User: What surface of the GlcG protein does this nanobody cover?

Target: MTVLTLAKAIEIIGAAFAKGAELELKPLGVSVLDAGAHLVAFQRQDGASFLRPQMSAGKAYGALAIGMGSRRVEAFAKERPHLVAGISDVSGGRVLPVVGGVLIRDTSGTVIGAVGISGDTSDNDEAAAIAGIEAAGFTADPG

Starting nanobody: DVQLQASGGGSVQAGGSLRLSCVASQNISKFYLLGWYRQVPGSQRERVALIFKDEIKYAGSVEGRFTISRDNAKNSIYLQMNNLKPEDSAVYYCRAAGYNNYWGQGTQVTVSS

The two are predicted to dock like this:
């Protein structure tokens, strides 16, 4: 069983920032959570808004809590808004149900954590998260 | 801080070749993104060739004519430019990016008909 280490979390963040540079994105904040939704690492590029830690973590947390990548979580929130609002309330307000939270799966398909990114459009945040996860040798599940 | 020194530009007739070099002051193996961009005065800087980890991408206008490469032992990034066209005339900038984003100072390429 693969455990998400700090070293791998740092690799994910570095590659996500490099993808953001490739795509010419605004400054990003990147959170990496483990399978228990505990923060492993967070880094914020210079100039990123102060709310990036909460937003990036909320996207990753929502993906883990609901068990699906944030693209599907956002679609679910549009379809069943009362349920997603309720899940967020039950969690203590920790769910941000928008694209940019991506599950990290090992080669067996087991969820070992999630990446959340905030700073540009949701689609671009997702692209940076996917690139970060894949560069570290894991499978990205955006939903 | 990382410094990038670009060189190898010059004047050449259409159909000719040039090889650009970019030497980094630190180990380039730690950067996930390495690349070459170019800019014509009055236009935005455009992507020419990139290496992201192990994946190489080219602008369509240069594919088949330009080759990006790296030499980690020499901390260097190269752009081999063959069959040059007047449209390739620009200032060429190398880039290394990861946590931070570093650019070379540029080297002028001028292709005459």
């Amino acid at each position: 069983m693969t455990v998400l280490t700090l070293a791998k979390a740092i690799e994910i963040i570095g590659a996500a920032f490099a993808k953001g540079a490739e795509l010419e994105l605004k400054p990003l904040g990147v959170s990496v959570l483990d399978a228990g939704a505990h923060l492993v690492a967070f880094q914020r590029q210079d100039g990123a808004s102060f709310l990036r830690p909460q937003m990036s973590a909320g996207k990753a947390y929502g993906a883990l809590a609901i068990g699906m990548g944030s693209r599907r979580v956002e679609a679910f929130a549009k379809e069943r808004p009362h349920l997603v609002a309720g899940i967020s309330d039950v969690s203590g307000g920790r769910v941000l149900p928008v694209v940019g939270g991506v599950l990290i799966r090992d080669t067996s398909g087991t969820v070992i954590g999630a990446v959340g990114i905030s700073g540009d459009t949701s689609d671009n945040d997702e692209a940076a998260a996917i690139a970060g996860i894949e560069a570290a040798g894991f499978t990205a599940d955006p939903g | 801080d990382v410094q990038l020194q670009a060189s190898g530009g010059g004047s050449v007739q259409a159909g000719g070749s040039l090889r650009l070099s970019c030497v980094a002051s630190q180990n380039i193996s730690k950067f996930y993104l390495l690349g070459w961009y170019r800019q014509v005065p009055g236009s935005q800087r455009e992507r020419v060739a990139l290496i992201f980890k192990d994946e190489i991408k080219y602008a369509g206008s240069v594919e088949g004519r330009f080759t990006i490469s790296r030499d980690n032992a020499k901390n260097s990034i190269y752009l081999q430019m063959n069959n040059l066209k007047p449209e390739d005339s620009a200032v060429y900038y190398c880039r290394a990016a990861g946590y931070n984003n570093y650019w070379g100072q540029g080297t002028q390429v001028t292709v005459s008909s």

Reply: It mainly covers an alanine-rich helix and its end, from target Ile10 to Glu24, reaching across to Gln43 and Ala135. Every structure and binding effect discussed here is computed rather than measured.

User: What does p.Tyr32Lys do to the binder?

Reply: Tyr32, in CDR1, lies against target Gly14, Ala15 and Ala135. The mutation is predicted to be severely damaging, and no reliable pose emerges. This largely nonpolar patch probably suits a flat ring better than a flexible, charged chain.

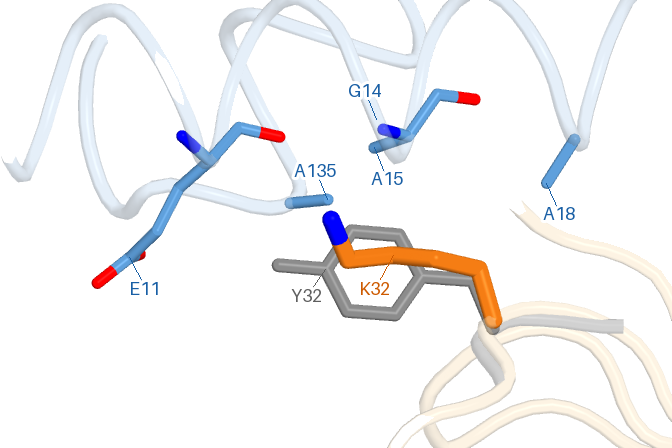
The mutation p.Tyr32Lys is overlaid on the parent pose, with the old side chain gray, the new orange, and target residues including Gly14, Ala15 and Ala135 blue. In every panel, a dashed line is a polar contact in that particular model; the text counts only contacts that most of the models share.

User: What about p.Lys53Val?

Reply: Lys53, in CDR2, touches target Ala135 and hydrogen-bonds to its backbone. This candidate ranks better and becomes the parent sequence. Valine only grazes Ala135, and binder Arg95 loses its salt bridge to target Glu24, so the contacts do not explain the gain.

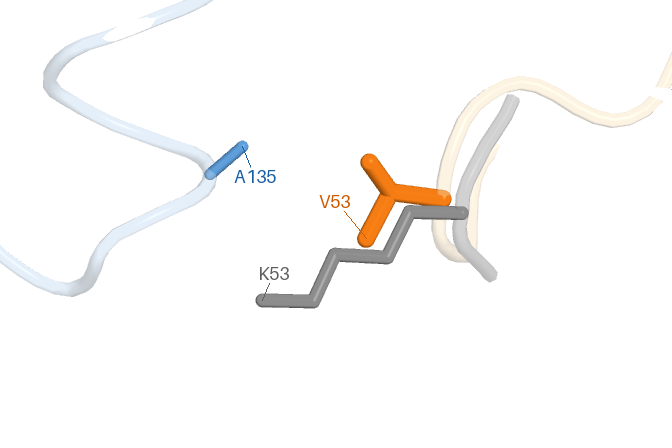
Here p.Lys53Val appears beside target Ala135.

User: How does p.Phe52Tyr/p.Arg95Thr fare?

Reply: Phe52, in CDR2, covers target Ala15, Ala18, Lys19 and Ala131. Arg95, in CDR3, touches target Ala21 and hydrogen-bonds to its backbone. The pair ranks far worse, with no dependable pose. Burying a hydroxyl or losing the arginine's bond could be responsible.

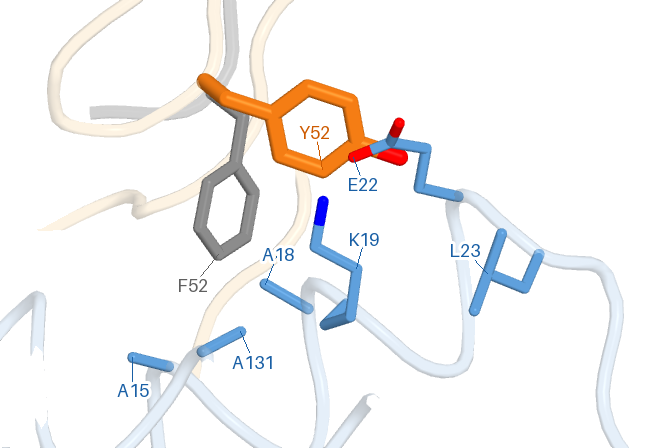
The parent pose carries an overlay of p.Phe52Tyr near target Ala15, Ala18, Lys19 and Ala131.

User: And p.Tyr99Gln?

Reply: Tyr99, in CDR3, hydrogen-bonds to the target's Ile10 backbone and contacts Ile10, Ile13, Gly14, Phe17 and Gln43. The mutation is predicted to boost binding and joins the parent sequence. Glutamine keeps the backbone bond and the packing against Phe17 and Gln43, while adding a hydrogen bond to Gln43. That polar pairing may outweigh the reduced packing, which includes binder Tyr32 losing target Ala18.

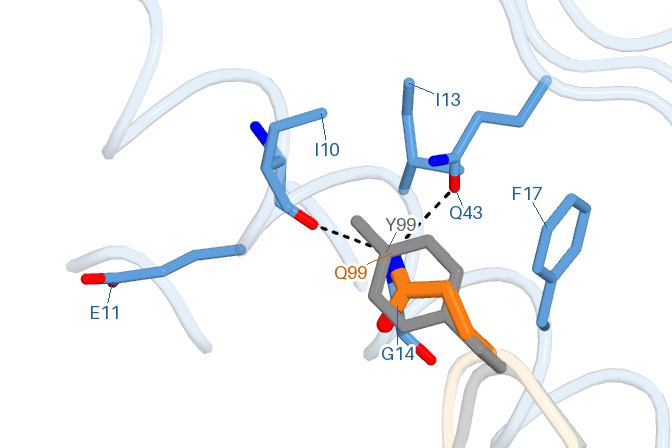
Target Ile10, Phe17 and Gln43 surround p.Tyr99Gln.

User: What happens with p.Leu33Lys?

Reply: Leu33, in CDR1, rests on target Ala21 and Glu22. The predicted effect is strongly negative, leaving the binder's placement uncertain. Despite the nearby glutamate, nonpolar packing seems more useful here than an opposite charge.

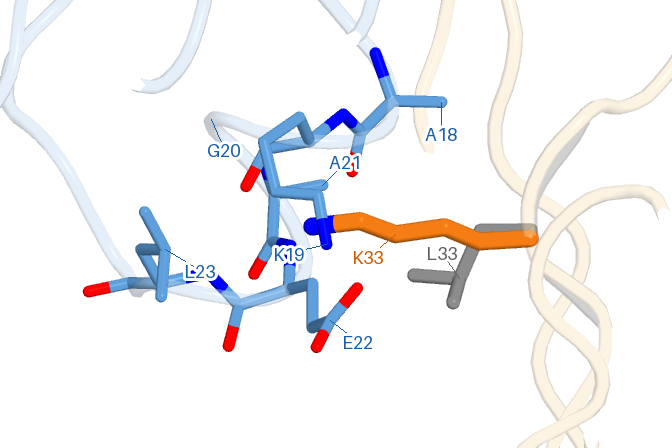
An overlay on the parent pose shows p.Leu33Lys near target Ala21 and Glu22.

User: What about p.Tyr32Ile/p.Phe52Leu?

Reply: Tyr32 now contacts target Glu11, Gly14 and Ala15, while Phe52 covers target Ala15, Ala18, Lys19 and Ala131. This candidate ranks far worse and yields no trustworthy pose. Branched chains may cover the helix less well than rings, though the two effects are not separated.

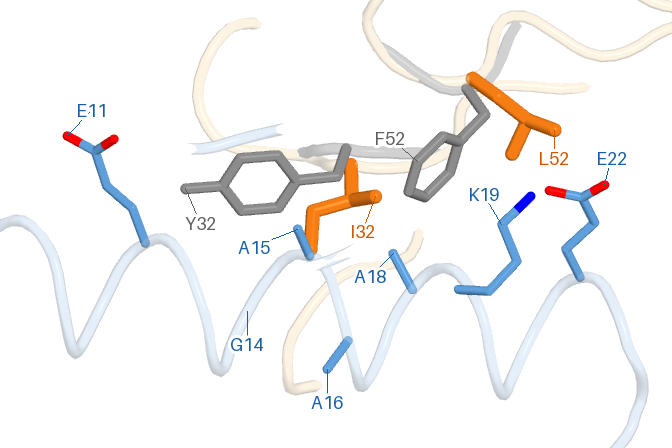
The pair p.Tyr32Ile/p.Phe52Leu is laid onto the parent pose by target Gly14, Ala15, Ala18 and Lys19.

User: How does p.Tyr32Arg compare with the parent sequence?

Reply: It replaces the ring lying on target Glu11, Gly14 and Ala15. Arginine is predicted to diminish binding sharply, and no clear arrangement emerges. Any attraction to Glu11 apparently cannot make up for the ring.

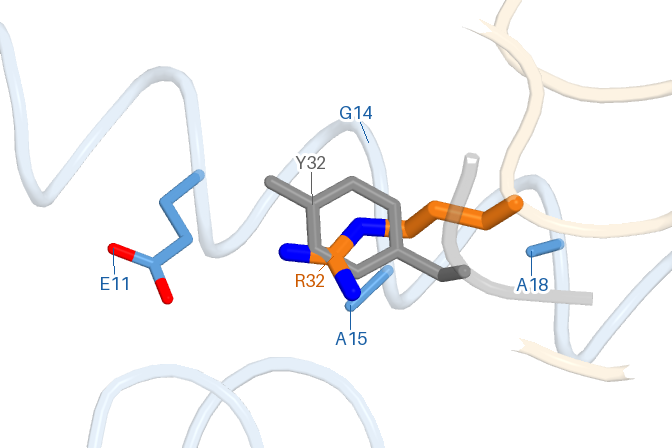
Target Glu11, Gly14, Ala15 and Ala18 accompany p.Tyr32Arg.

User: And p.Tyr32Leu?

Reply: Tyrosine's partners are again target Glu11, Gly14 and Ala15. This candidate ranks far worse. Leucine keeps Gly14 and Ala15 but loses Glu11. Binder Phe52 loses target Ala15 and Ala131, and binder Gln99 trades its bond to target Ile10 for one to Gln45, while binder Arg95 regains its salt bridge to target Glu24. Hydrophobicity alone seems insufficient, and the ring may help seat the whole interface.

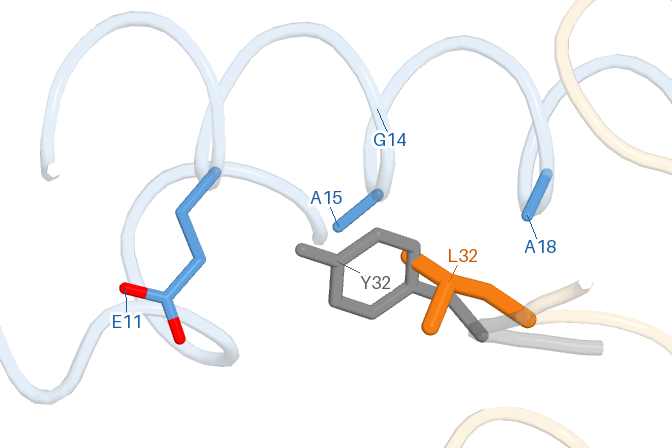
This view shows p.Tyr32Leu with target Glu11, Gly14, Ala15 and Ala18.

User: What does p.Ala97Ile do?

Reply: Ala97, in CDR3, lightly brushes target Ala18 and Ala21. Isoleucine is predicted to be highly damaging, with no reliable placement. There is probably too little room for a branched side chain.

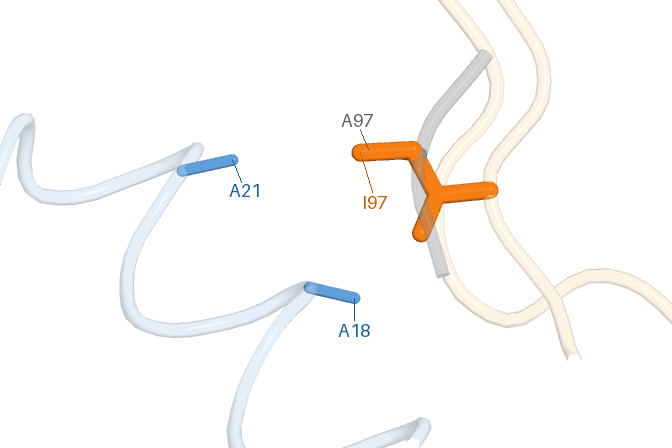
Target Ala18 and Ala21 are drawn with p.Ala97Ile.

User: How about p.Gly98Asp?

Reply: Gly98, in CDR3, skims target Gly14, Phe17 and Ala18. The predicted effect is strongly negative, and the pose is uncertain. A carboxylate likely pays heavily for shedding water against this nonpolar patch.

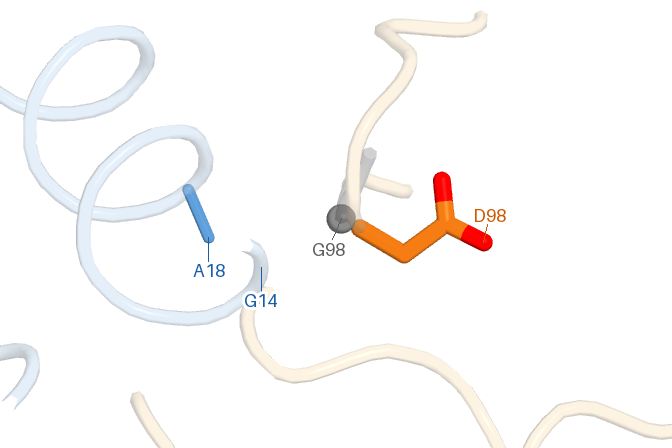
Here p.Gly98Asp appears with target Gly14 and Ala18.

User: And p.Leu33Thr/p.Gly98Glu?

Reply: Leu33 sits against target Ala21 and Glu22, and Gly98 grazes target Gly14, Phe17 and Ala18. Together the mutations rank far worse, without a convincing pose. Reduced nonpolar packing, a buried charge or both could explain it.

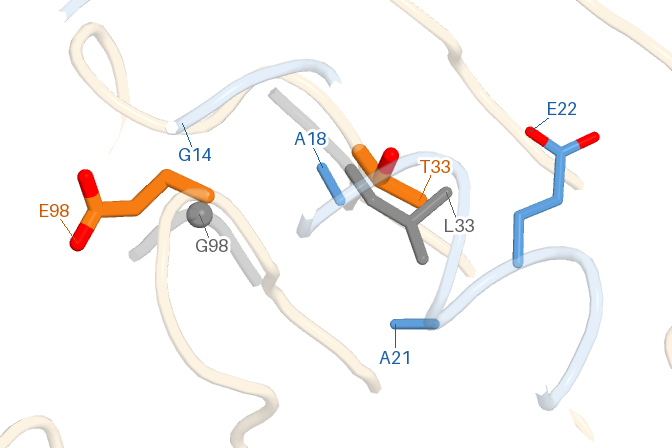
The pair p.Leu33Thr/p.Gly98Glu is shown along target Gly14, Ala18, Ala21 and Glu22.

User: What comes of p.Gly98Asn/p.Asn101Tyr?

Reply: Both CDR3 residues make only faint contact, Gly98 with target Gly14, Phe17 and Ala18, and Asn101 with target Ala21. The pair is predicted to be advantageous and enters the parent sequence. Asn98 keeps glycine's light contacts. Tyr101 lies against target Phe17 and Ala21, hydrogen-bonding to their backbones and to Gln45. Binder Ala97 settles onto target Ala18, binder Gln99 shifts its packing from target Gln43 to Gly14, and binder Arg95 loses packing against target Ala21. The loop may fit better overall, but neither mutation can take sole credit.

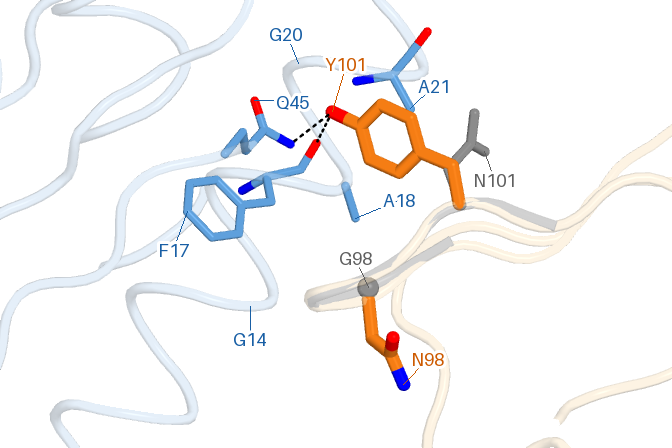
Target Gly14, Phe17, Ala18, Ala21 and Gln45 frame p.Gly98Asn/p.Asn101Tyr.

User: What does p.Tyr101Ser change?

Reply: It removes the side chain engaging target Phe17, Ala21 and Gln45. Serine is predicted to be tolerated, ranking about the same, and the parent sequence keeps tyrosine. Serine makes no lasting contact, while binder Arg95 regains packing against target Ala21. Tyrosine's contacts thus look dispensable, so the earlier gain may come from adding Asn98 or removing Asn101.

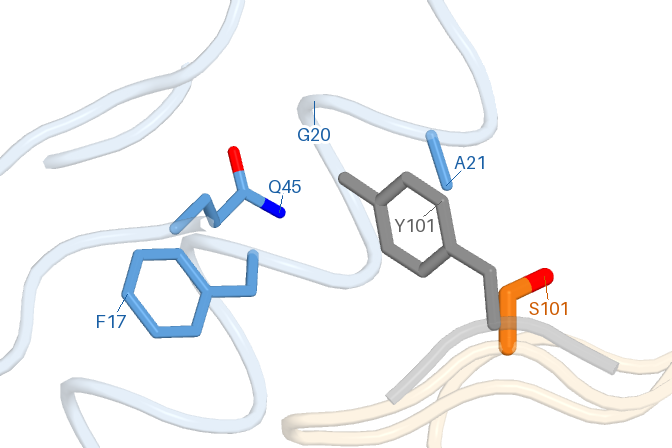
This view places p.Tyr101Ser beside target Phe17, Ala21 and Gln45.

User: How does p.Leu33Asp fare?

Reply: Leu33 still rests on target Ala21 and Glu22. Aspartate is predicted to diminish binding greatly, with no dependable pose. As with lysine, lost nonpolar packing is a likely cause, and repulsion from Glu22 may add to it.

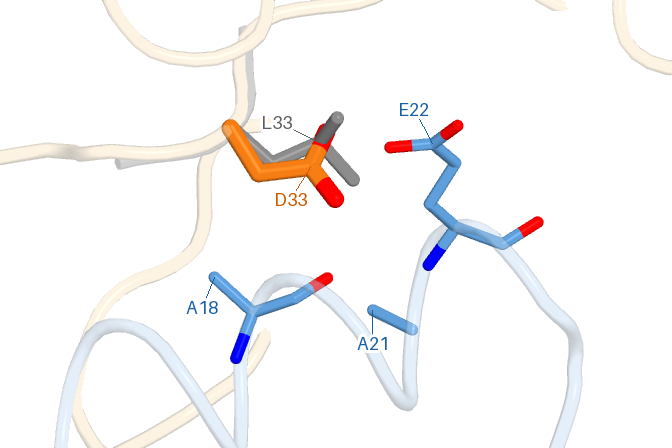
Overlaid on the parent pose, p.Leu33Asp appears with target Ala18, Ala21 and Glu22.

User: What about p.Leu50Val?

Reply: Leu50, in CDR2, only just reaches target Glu22. The predicted effect is neutral, and the parent sequence keeps leucine. Valine has no persistent target contact, and binder Arg95 regains packing against target Ala21. This position appears peripheral.

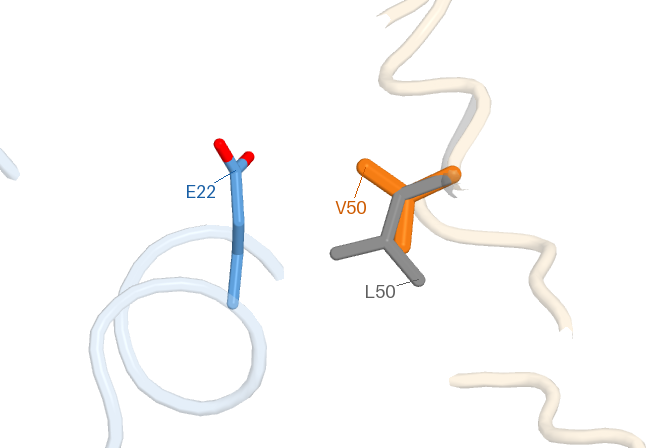
Target Glu22 is drawn beside p.Leu50Val.

User: Which design ranks best overall?

Reply: The one carrying p.Lys53Val/p.Gly98Asn/p.Tyr99Gln/p.Asn101Tyr, which ranks far better than the start and has a confidently predicted interface.

Its sequence: DVQLQASGGGSVQAGGSLRLSCVASQNISKFYLLGWYRQVPGSQRERVALIFVDEIKYAGSVEGRFTISRDNAKNSIYLQMNNLKPEDSAVYYCRAANQNYYWGQGTQVTVSS

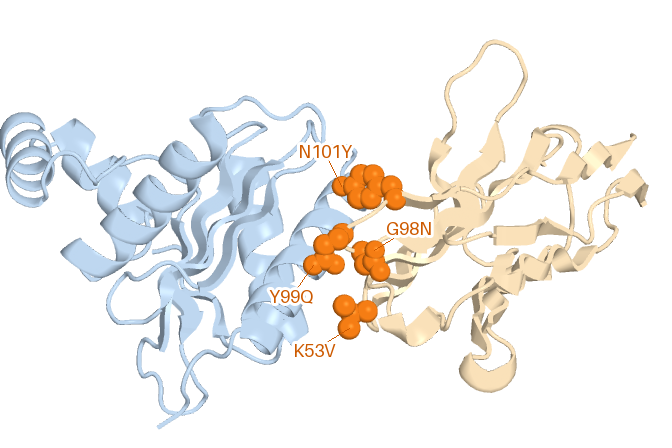
The whole complex shows the target pale blue and the binder pale orange, with the mutated side chains as orange spheres.

User: What does this target want from a binder?

Reply: The predictions favor aromatic and nonpolar side chains along its helix: binder Tyr32 over target Gly14, Ala15 and Ala18, binder Phe52 over target Ala15, Ala18, Lys19 and Ala131, and binder Leu33 against target Ala21 and Glu22. The evidence for Phe52 is less direct, since it changes only in pairs.

Polar contacts border this core. Glutamine is favored over tyrosine at binder position 99, where it bonds to target Ile10 and Gln43. In the final model, binder Arg47 and Lys57 form salt bridges with target Glu24 and Glu22 respectively, and binder Arg95 bonds to the target's Ala21 backbone, though none of these three is mutated alone.

Elsewhere on the binder, the predictions favor valine over lysine at 53, a small residue at 97 and an uncharged one at 98, while 50 and 101 accept smaller side chains. They argue against removing the ring at 32, placing a charge at 33, adding bulk at 97 or putting an acid at 98.